Substitutions in a minibinder against a Jiangella VOC domain-containing protein

The target is a VOC domain-containing protein from Jiangella.

Target sequence: MSRKIFVNVCSQDLRRSIDFYAALGFTLVEEFTNEQAACLVLTDSIYVMAVTEGFFGETVTNGISTTGTQVVLALELDSREEVDEVADRALAAGGEKAKDPMDEGFMYGRSVLDPDGHHWELMWMSTDAT

Starting binder sequence: GLTEEEEEERERRRRQIALAILLIMNMAWAFYAEAKEEGGEDAEEKMELAKKIFNAMIALYEELKKQ

The predicted pose of the binder on its target:
């Protein structure tokens, strides 16, 4: 039995979040999407739920952070080309560049913010030991 | 009106209920996804139950907002 992770993110506009996460490769699950939450699936183990600001704020003890970054989410992709394709789609879908690309030869990554400032790293790492 | 202590307790309970709603929404979605992946003769029944639970939690949250 595989574990699942649900990343619940605060969203000021569910439609913007839907467009951005679709660009990252998530699929909207309409049956679980409504005025309060948009439910998005990448794999059978990786889920994002974009939750309205009002609802999200009520679920937390210390309110919604408006400064700094406390979480970086990293998504492994299959190639350098896919990293660029997904990053470019994310930027076109309302995302924002976070950091300059990282290129260490054996690893390539691009950094984007979702429309609400949540930090995603899109990365590939070579498995070629030769 | 309510005392400061009574108001604080009411808000604490409200936050606990909202968190429970969100967690149950996550769990209902997980149950739906597991049933869909595994399949079987009762998969559609489990998936329908998960949707009902999820939607009931949304309705409960809408009621919580009125308080």
């Amino acid at each position: 039995m595989s574990r699942k992770i649900f990343v619940n993110v605060c969203s000021q506009d569910l439609r913007r979040s839907i467009d951005f996460y679709a660009a990252l490769g998530f699929t909207l699950v309409e049956e679980f999407t409504n005025e309060q939450a948009a439910c998005l699936v990448l794999t059978d183990s990786i889920y994002v739920m974009a939750v309205t600001e009002g609802f999200f704020g009520e679920t937390v003890t210390n309110g919604i952070s408006t400064t700094g970054t406390q979480v970086v989410l990293a998504l492994e992709l299959d190639s350098r080309e896919e990293v660029d394709e997904v990053a470019d789609r994310a930027l076109a879908a309302g995302g924002e560049k976070a950091k300059d690309p990282m290129d260490e030869g054996f690893m390539y990554g691009r950094s984007v913010l979702d429309p609400d400032g949540h930090h995603w790293e899109l990365m590939w790492m070579s498995t070629d030991a030769t | 009106g309510l005392t400061e202590e009574e108001e604080e307790e009411r808000e604490r309970r409200r936050r606990q209920i909202a968190l429970a709603i969100l967690l149950i929404m996550n769990m209902a979605w997980a149950f739906y996804a597991e049933a869909k992946e595994e399949g079987g003769e009762d998969a559609e029944e489990k998936m329908e139950l998960a949707k009902k639970i999820f939607n009931a939690m949304i309705a409960l949250y809408e009621e919580l907002k009125k308080q």

All structures and outcomes described here are computed predictions that have not been verified by measurement.

Step 1 applies L19I/A33F to the starting binder, the initial template. In its first helix, L19 touches target T59 and A33 touches target Y47. The variant is predicted to bind more strongly, and it becomes the template. I19 keeps the same partner, while F33 reaches target V29 and V41 as well as Y47. The ring plausibly covers this hydrophobic patch better, though the two substitutions are not tested separately.

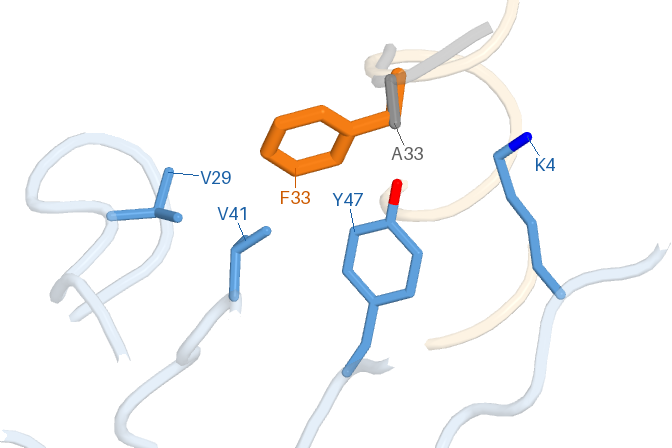
A33F beside target V29, V41 and Y47, with the old side chain gray, the new one orange and target residues blue. Dashes in these pictures mark polar contacts in a single prediction; the description keeps to bonds found in a majority of the models.

Step 2 makes M25F in the first helix, where methionine rests against target F55. The substitution is predicted to weaken binding greatly, and the template stays. No reliable bound arrangement emerges. A rigid ring may not fit where the flexible methionine does.

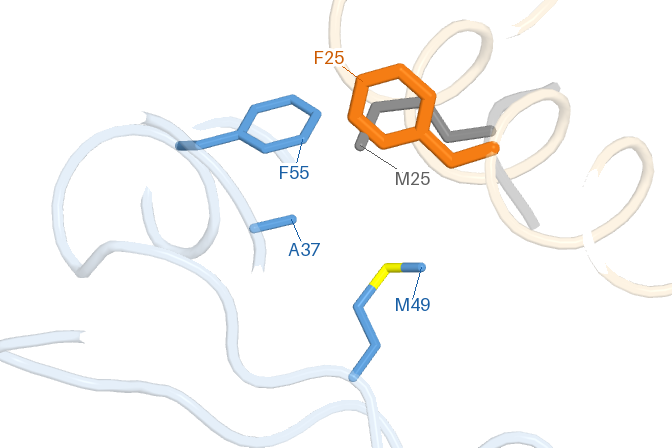
M25F with target A37, M49 and F55.

Step 3 tries R15Y/A50T. Binder R15, in the first helix, grazes target E58 and V60, and binder A50, in the second, grazes target F32. Predicted affinity declines, so neither is kept. The variant cannot be placed with confidence, and such marginal original contacts do little to explain why.

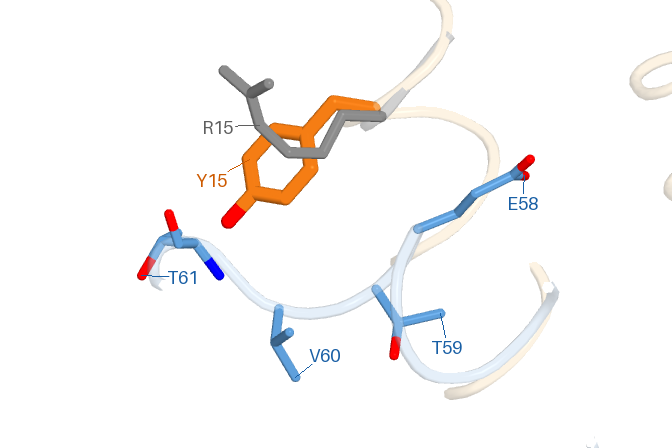
R15Y with target E58, T59, V60 and T61.

Step 4 introduces A50R/F54K in the second helix. A50 only brushes target F32, whereas F54 lies against target F32, C39 and M49. In the model, the change seems to hurt badly, and it is discarded. The binding mode is uncertain. Putting a charge against a hydrophobic patch is a likely cost, although A50R may contribute.

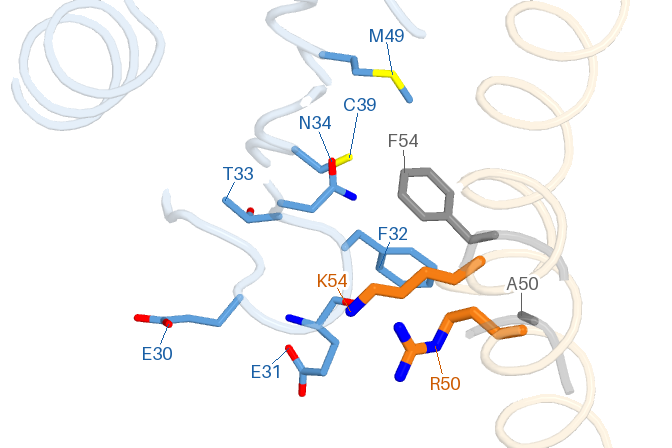
A50R/F54K laid onto the template's pose, with target F32, C39 and M49 among the residues drawn.

Step 5 makes L22Y/E37K in the first helix. L22 touches target F55 and T59, while E37 forms a salt bridge with target K4 and sits near the like-charged target D44. Computed affinity goes down, and the template stands. Y22 adds a hydrogen bond to target N8 and K37 pairs with target D44, but binder I21 loses target F55. The new polar contacts may not repay the disturbed packing.

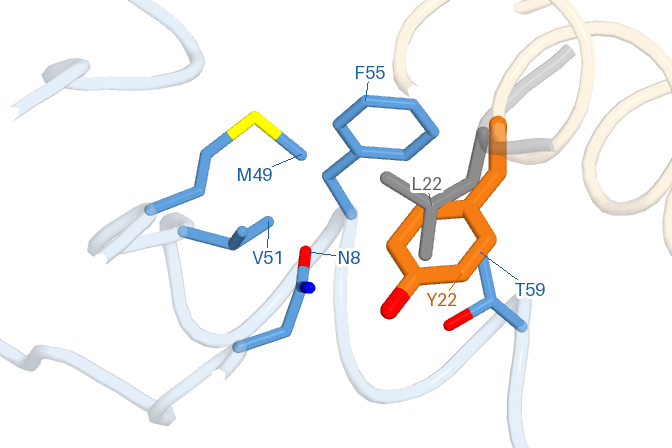
L22Y with target N8, F55 and T59.

Step 6 tries R15L/N26S/K51M. R15 skims target E58 and V60, N26 hydrogen-bonds to target N8, and K51, in the second helix, leans on target E31 and F32. Compared with the template, this binder shows a large loss of predicted affinity and is dropped. Its contacts cannot be assigned reliably. Serine may be too short to reach target N8, but any of the three could be responsible.

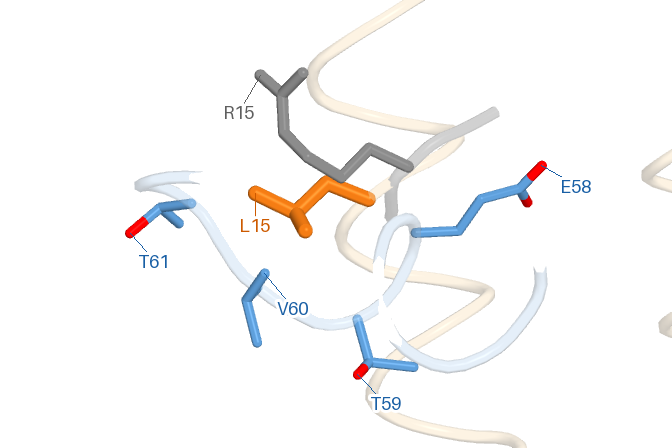
R15L with target E58, T59, V60 and T61.

Step 7 makes E38L at a first-helix position with no lasting target contact. The variant is expected to bind about on par with the template, which is retained. L38 reaches target M1, but a contact with this probably mobile chain end appears to add little.

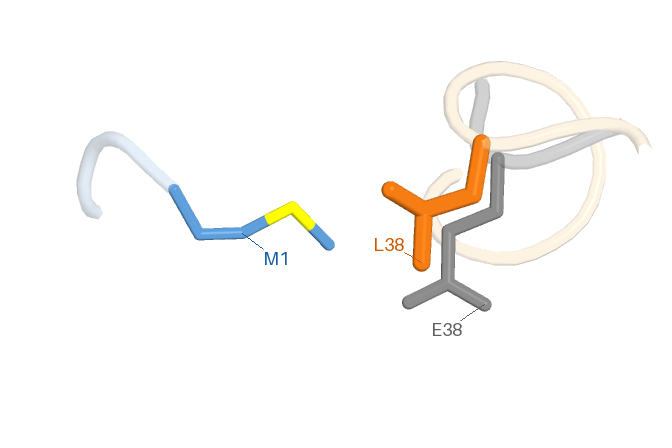
E38L with target M1.

Step 8 combines Y32K/Y61F, one in each helix. Y32 lies against target F32, and Y61 touches target Q36, F55 and E58, hydrogen-bonding to the last. The pair is predicted to weaken binding sharply and is set aside. No dependable complex is obtained. Losing an aromatic contact, a hydrogen-bonding hydroxyl or both could account for this.

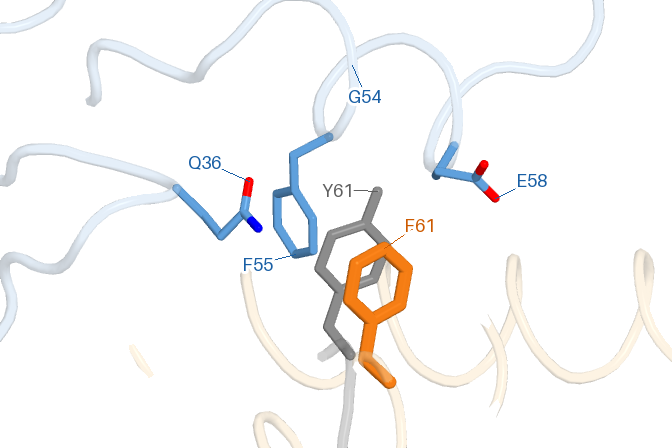
Y61F with target Q36, G54, F55 and E58.

Step 9 makes W29I in the first helix, where tryptophan contacts target F6, F32, C39, L40, Y47, V48 and M49. Predicted affinity improves greatly, and the variant becomes the template. I29 gives up target L40 and V48 but keeps the rest. Binder A18, L22 and N26 gain packing against target T59, N8 and F6, respectively. Meanwhile F33 loses target V41, F54 loses target C39, and E37 loses its bridge to target K4. The smaller side chain probably lets the first helix settle closer to the target.

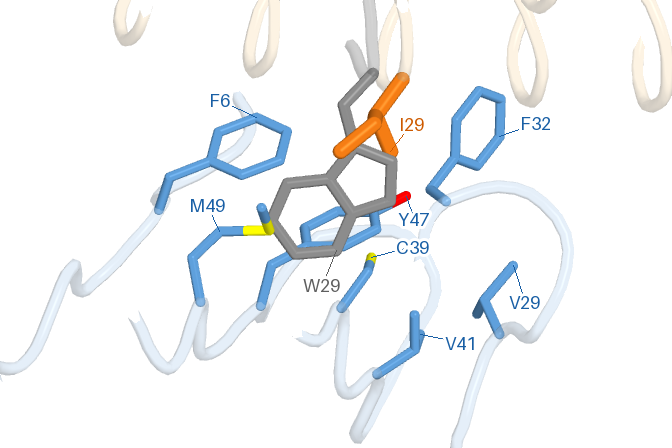
W29I with target F6, F32, C39, Y47 and M49.

Step 10 tries I21F in the first helix, where isoleucine meets target F55. The change seems to hurt modelled binding and is not kept. F21 hardly reaches target F55, and binder L22 loses it too, despite new contacts elsewhere with target M1 and Q36. The larger ring may disrupt the local fit.

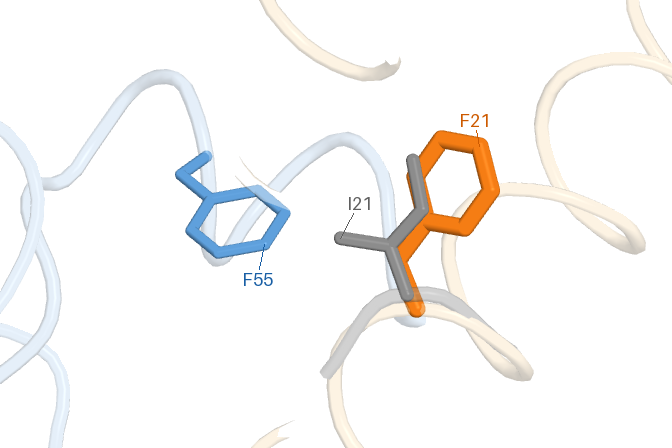
I21F with target F55.

Step 11 makes A28Y at a first-helix site that has no steady partner on the target. Computed affinity is essentially flat, so the template stays. Y28 only grazes target F32, suggesting that this position lies too far from the interface to matter much.

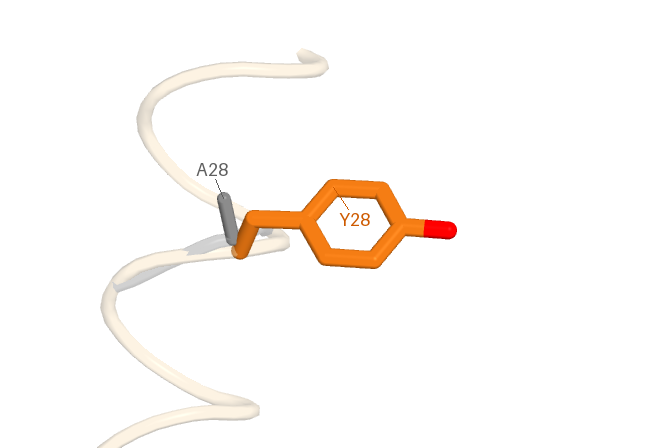
A28Y, with no target residue close enough to draw.

Step 12 introduces R14M/Y32F/Y61F. R14 forms a salt bridge with target E58, Y32 touches target F32, and Y61 contacts target Q36 and F55, here hydrogen-bonding to the latter's backbone. Against the template, the variant shows a loss of predicted affinity and is dropped. Both new rings retain their packing, but M14 has no stable contact and F61 lacks the hydroxyl. The lost polar interactions are a likely cause, though their shares are unknown.

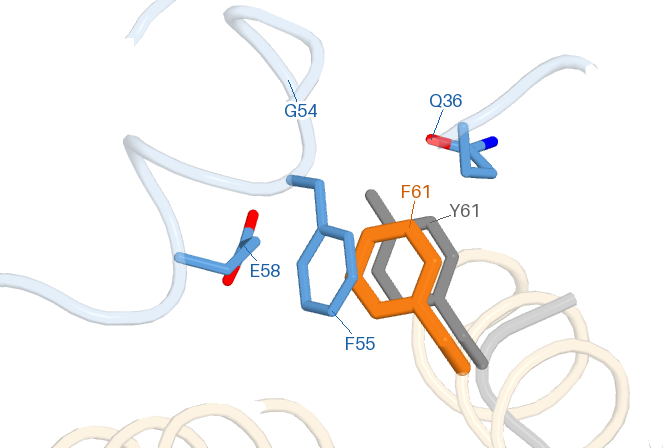
Y61F beside target Q36, G54, F55 and E58.

Step 13 tries A18H/I19Y/F54Y. A18 touches target E58 and T59, I19 touches target T59, and F54 touches target F32. The variant is expected to bind more weakly than the template, which remains. H18 keeps its partners and Y54 adds a hydrogen bond to the backbone of target F32, but Y19 scarcely meets target T59. Added bulk at binder positions 18 and 19 may fit poorly against the target helix.

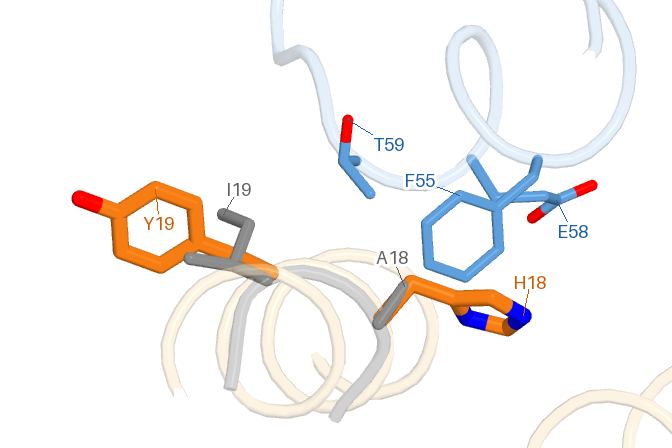
A18H/I19Y with target F55, E58 and T59.

Step 14 makes F33Q/K65Q. F33 sits on target V29 and Y47, while K65, late in the second helix, brushes target Q36. The pair is predicted to weaken binding and is discarded. Q65 remains marginal, Q33 only skims target K4, D44 and Y47, and binder E62 loses its hydrogen bond to target Q36. Reduced hydrophobic cover at position 33 is a plausible cause, consistent with step 1.

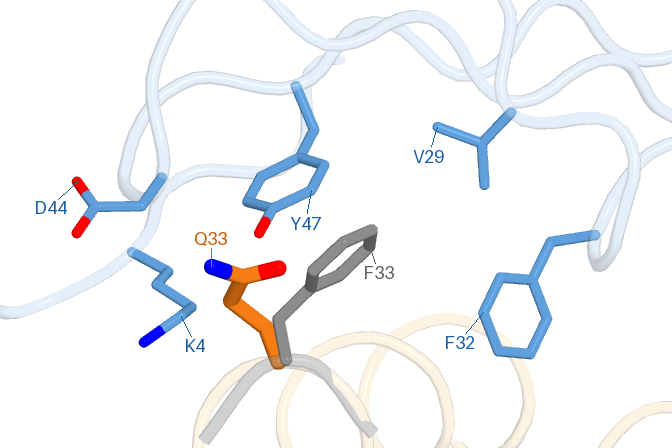
F33Q with target K4, V29, D44 and Y47.

Step 15 tests F54Y alone, at the ring that meets target F32. Predicted affinity shows no real departure from the template, which keeps phenylalanine. Y54 again hydrogen-bonds to the backbone of target F32, perhaps just offsetting the cost of taking its hydroxyl out of water. This points to A18H, I19Y or both as the likely liability in step 13.

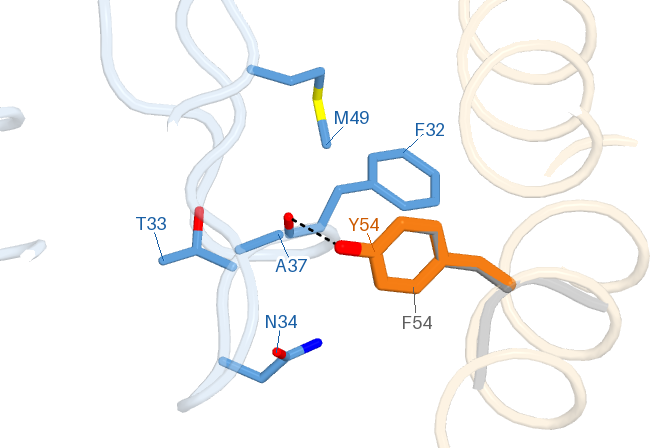
F54Y with target F32, T33 and N34.

Step 16 introduces I19L/K51I/I58F. I19 touches target T59. In the second helix, K51 touches target E31 and F32, and I58 touches target N34. The change seems to help modelled binding and is carried forward. The restored L19 and the new I51 keep those partners, while F58 extends to target Q36. Binder F33 regains target V41 and Y61 regains its hydrogen bond to target E58, although A18 loses target T59. Better second-helix packing may explain the gain, but no substitution is isolated.

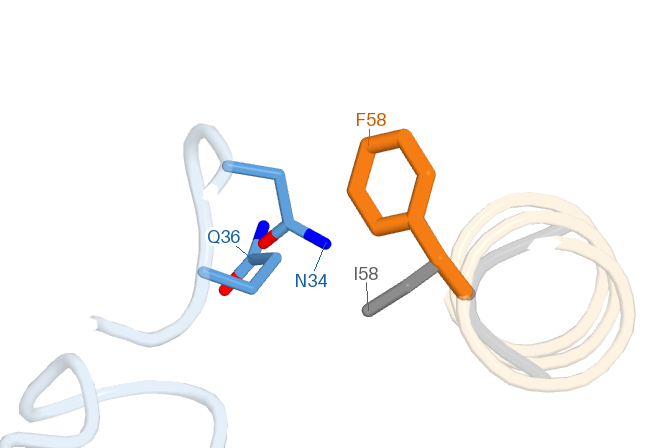
I58F with target N34 and Q36.

The best design overall carries W29I/A33F/K51I/I58F and is predicted to bind far more strongly than the starting binder.

Final binder sequence: GLTEEEEEERERRRRQIALAILLIMNMAIAFYFEAKEEGGEDAEEKMELAIKIFNAMFALYEELKKQ

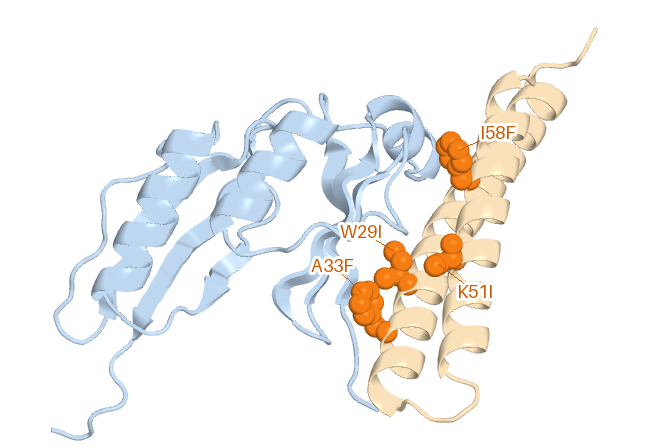
The final complex, with the target pale blue, the binder pale orange and side chains that differ from the start as orange spheres.

The predictions favor a closely fitted hydrophobic face on the binder's first helix. The clearest preference is for isoleucine over tryptophan at position 29, against target F6, F32, C39, Y47 and M49. A ring at 33 appears to suit target V29, V41 and Y47, while nonaromatic I21, L22 and M25 suit target F55. Binder Y32 and F54 provide rings against target F32, with tyrosine tolerated at 54. Hydrophobic side chains at 51 and 58 are favored in combination with L19. Around this face, the best design retains polar links from R14 and Y61 to target E58, N26 to target N8, and E62 to target Q36.

The predictions disfavor phenylalanine at binder positions 21 and 25. Less certainly, because the substitutions come in groups, they disfavor rings at 18, 19 and 22, charged or polar replacements for the rings at 32, 33 and 54, and removal of the polar links. Added bulk at the peripheral positions 28 and 38 brings no expected gain, and an extra contact or hydrogen bond does not by itself mean stronger predicted binding.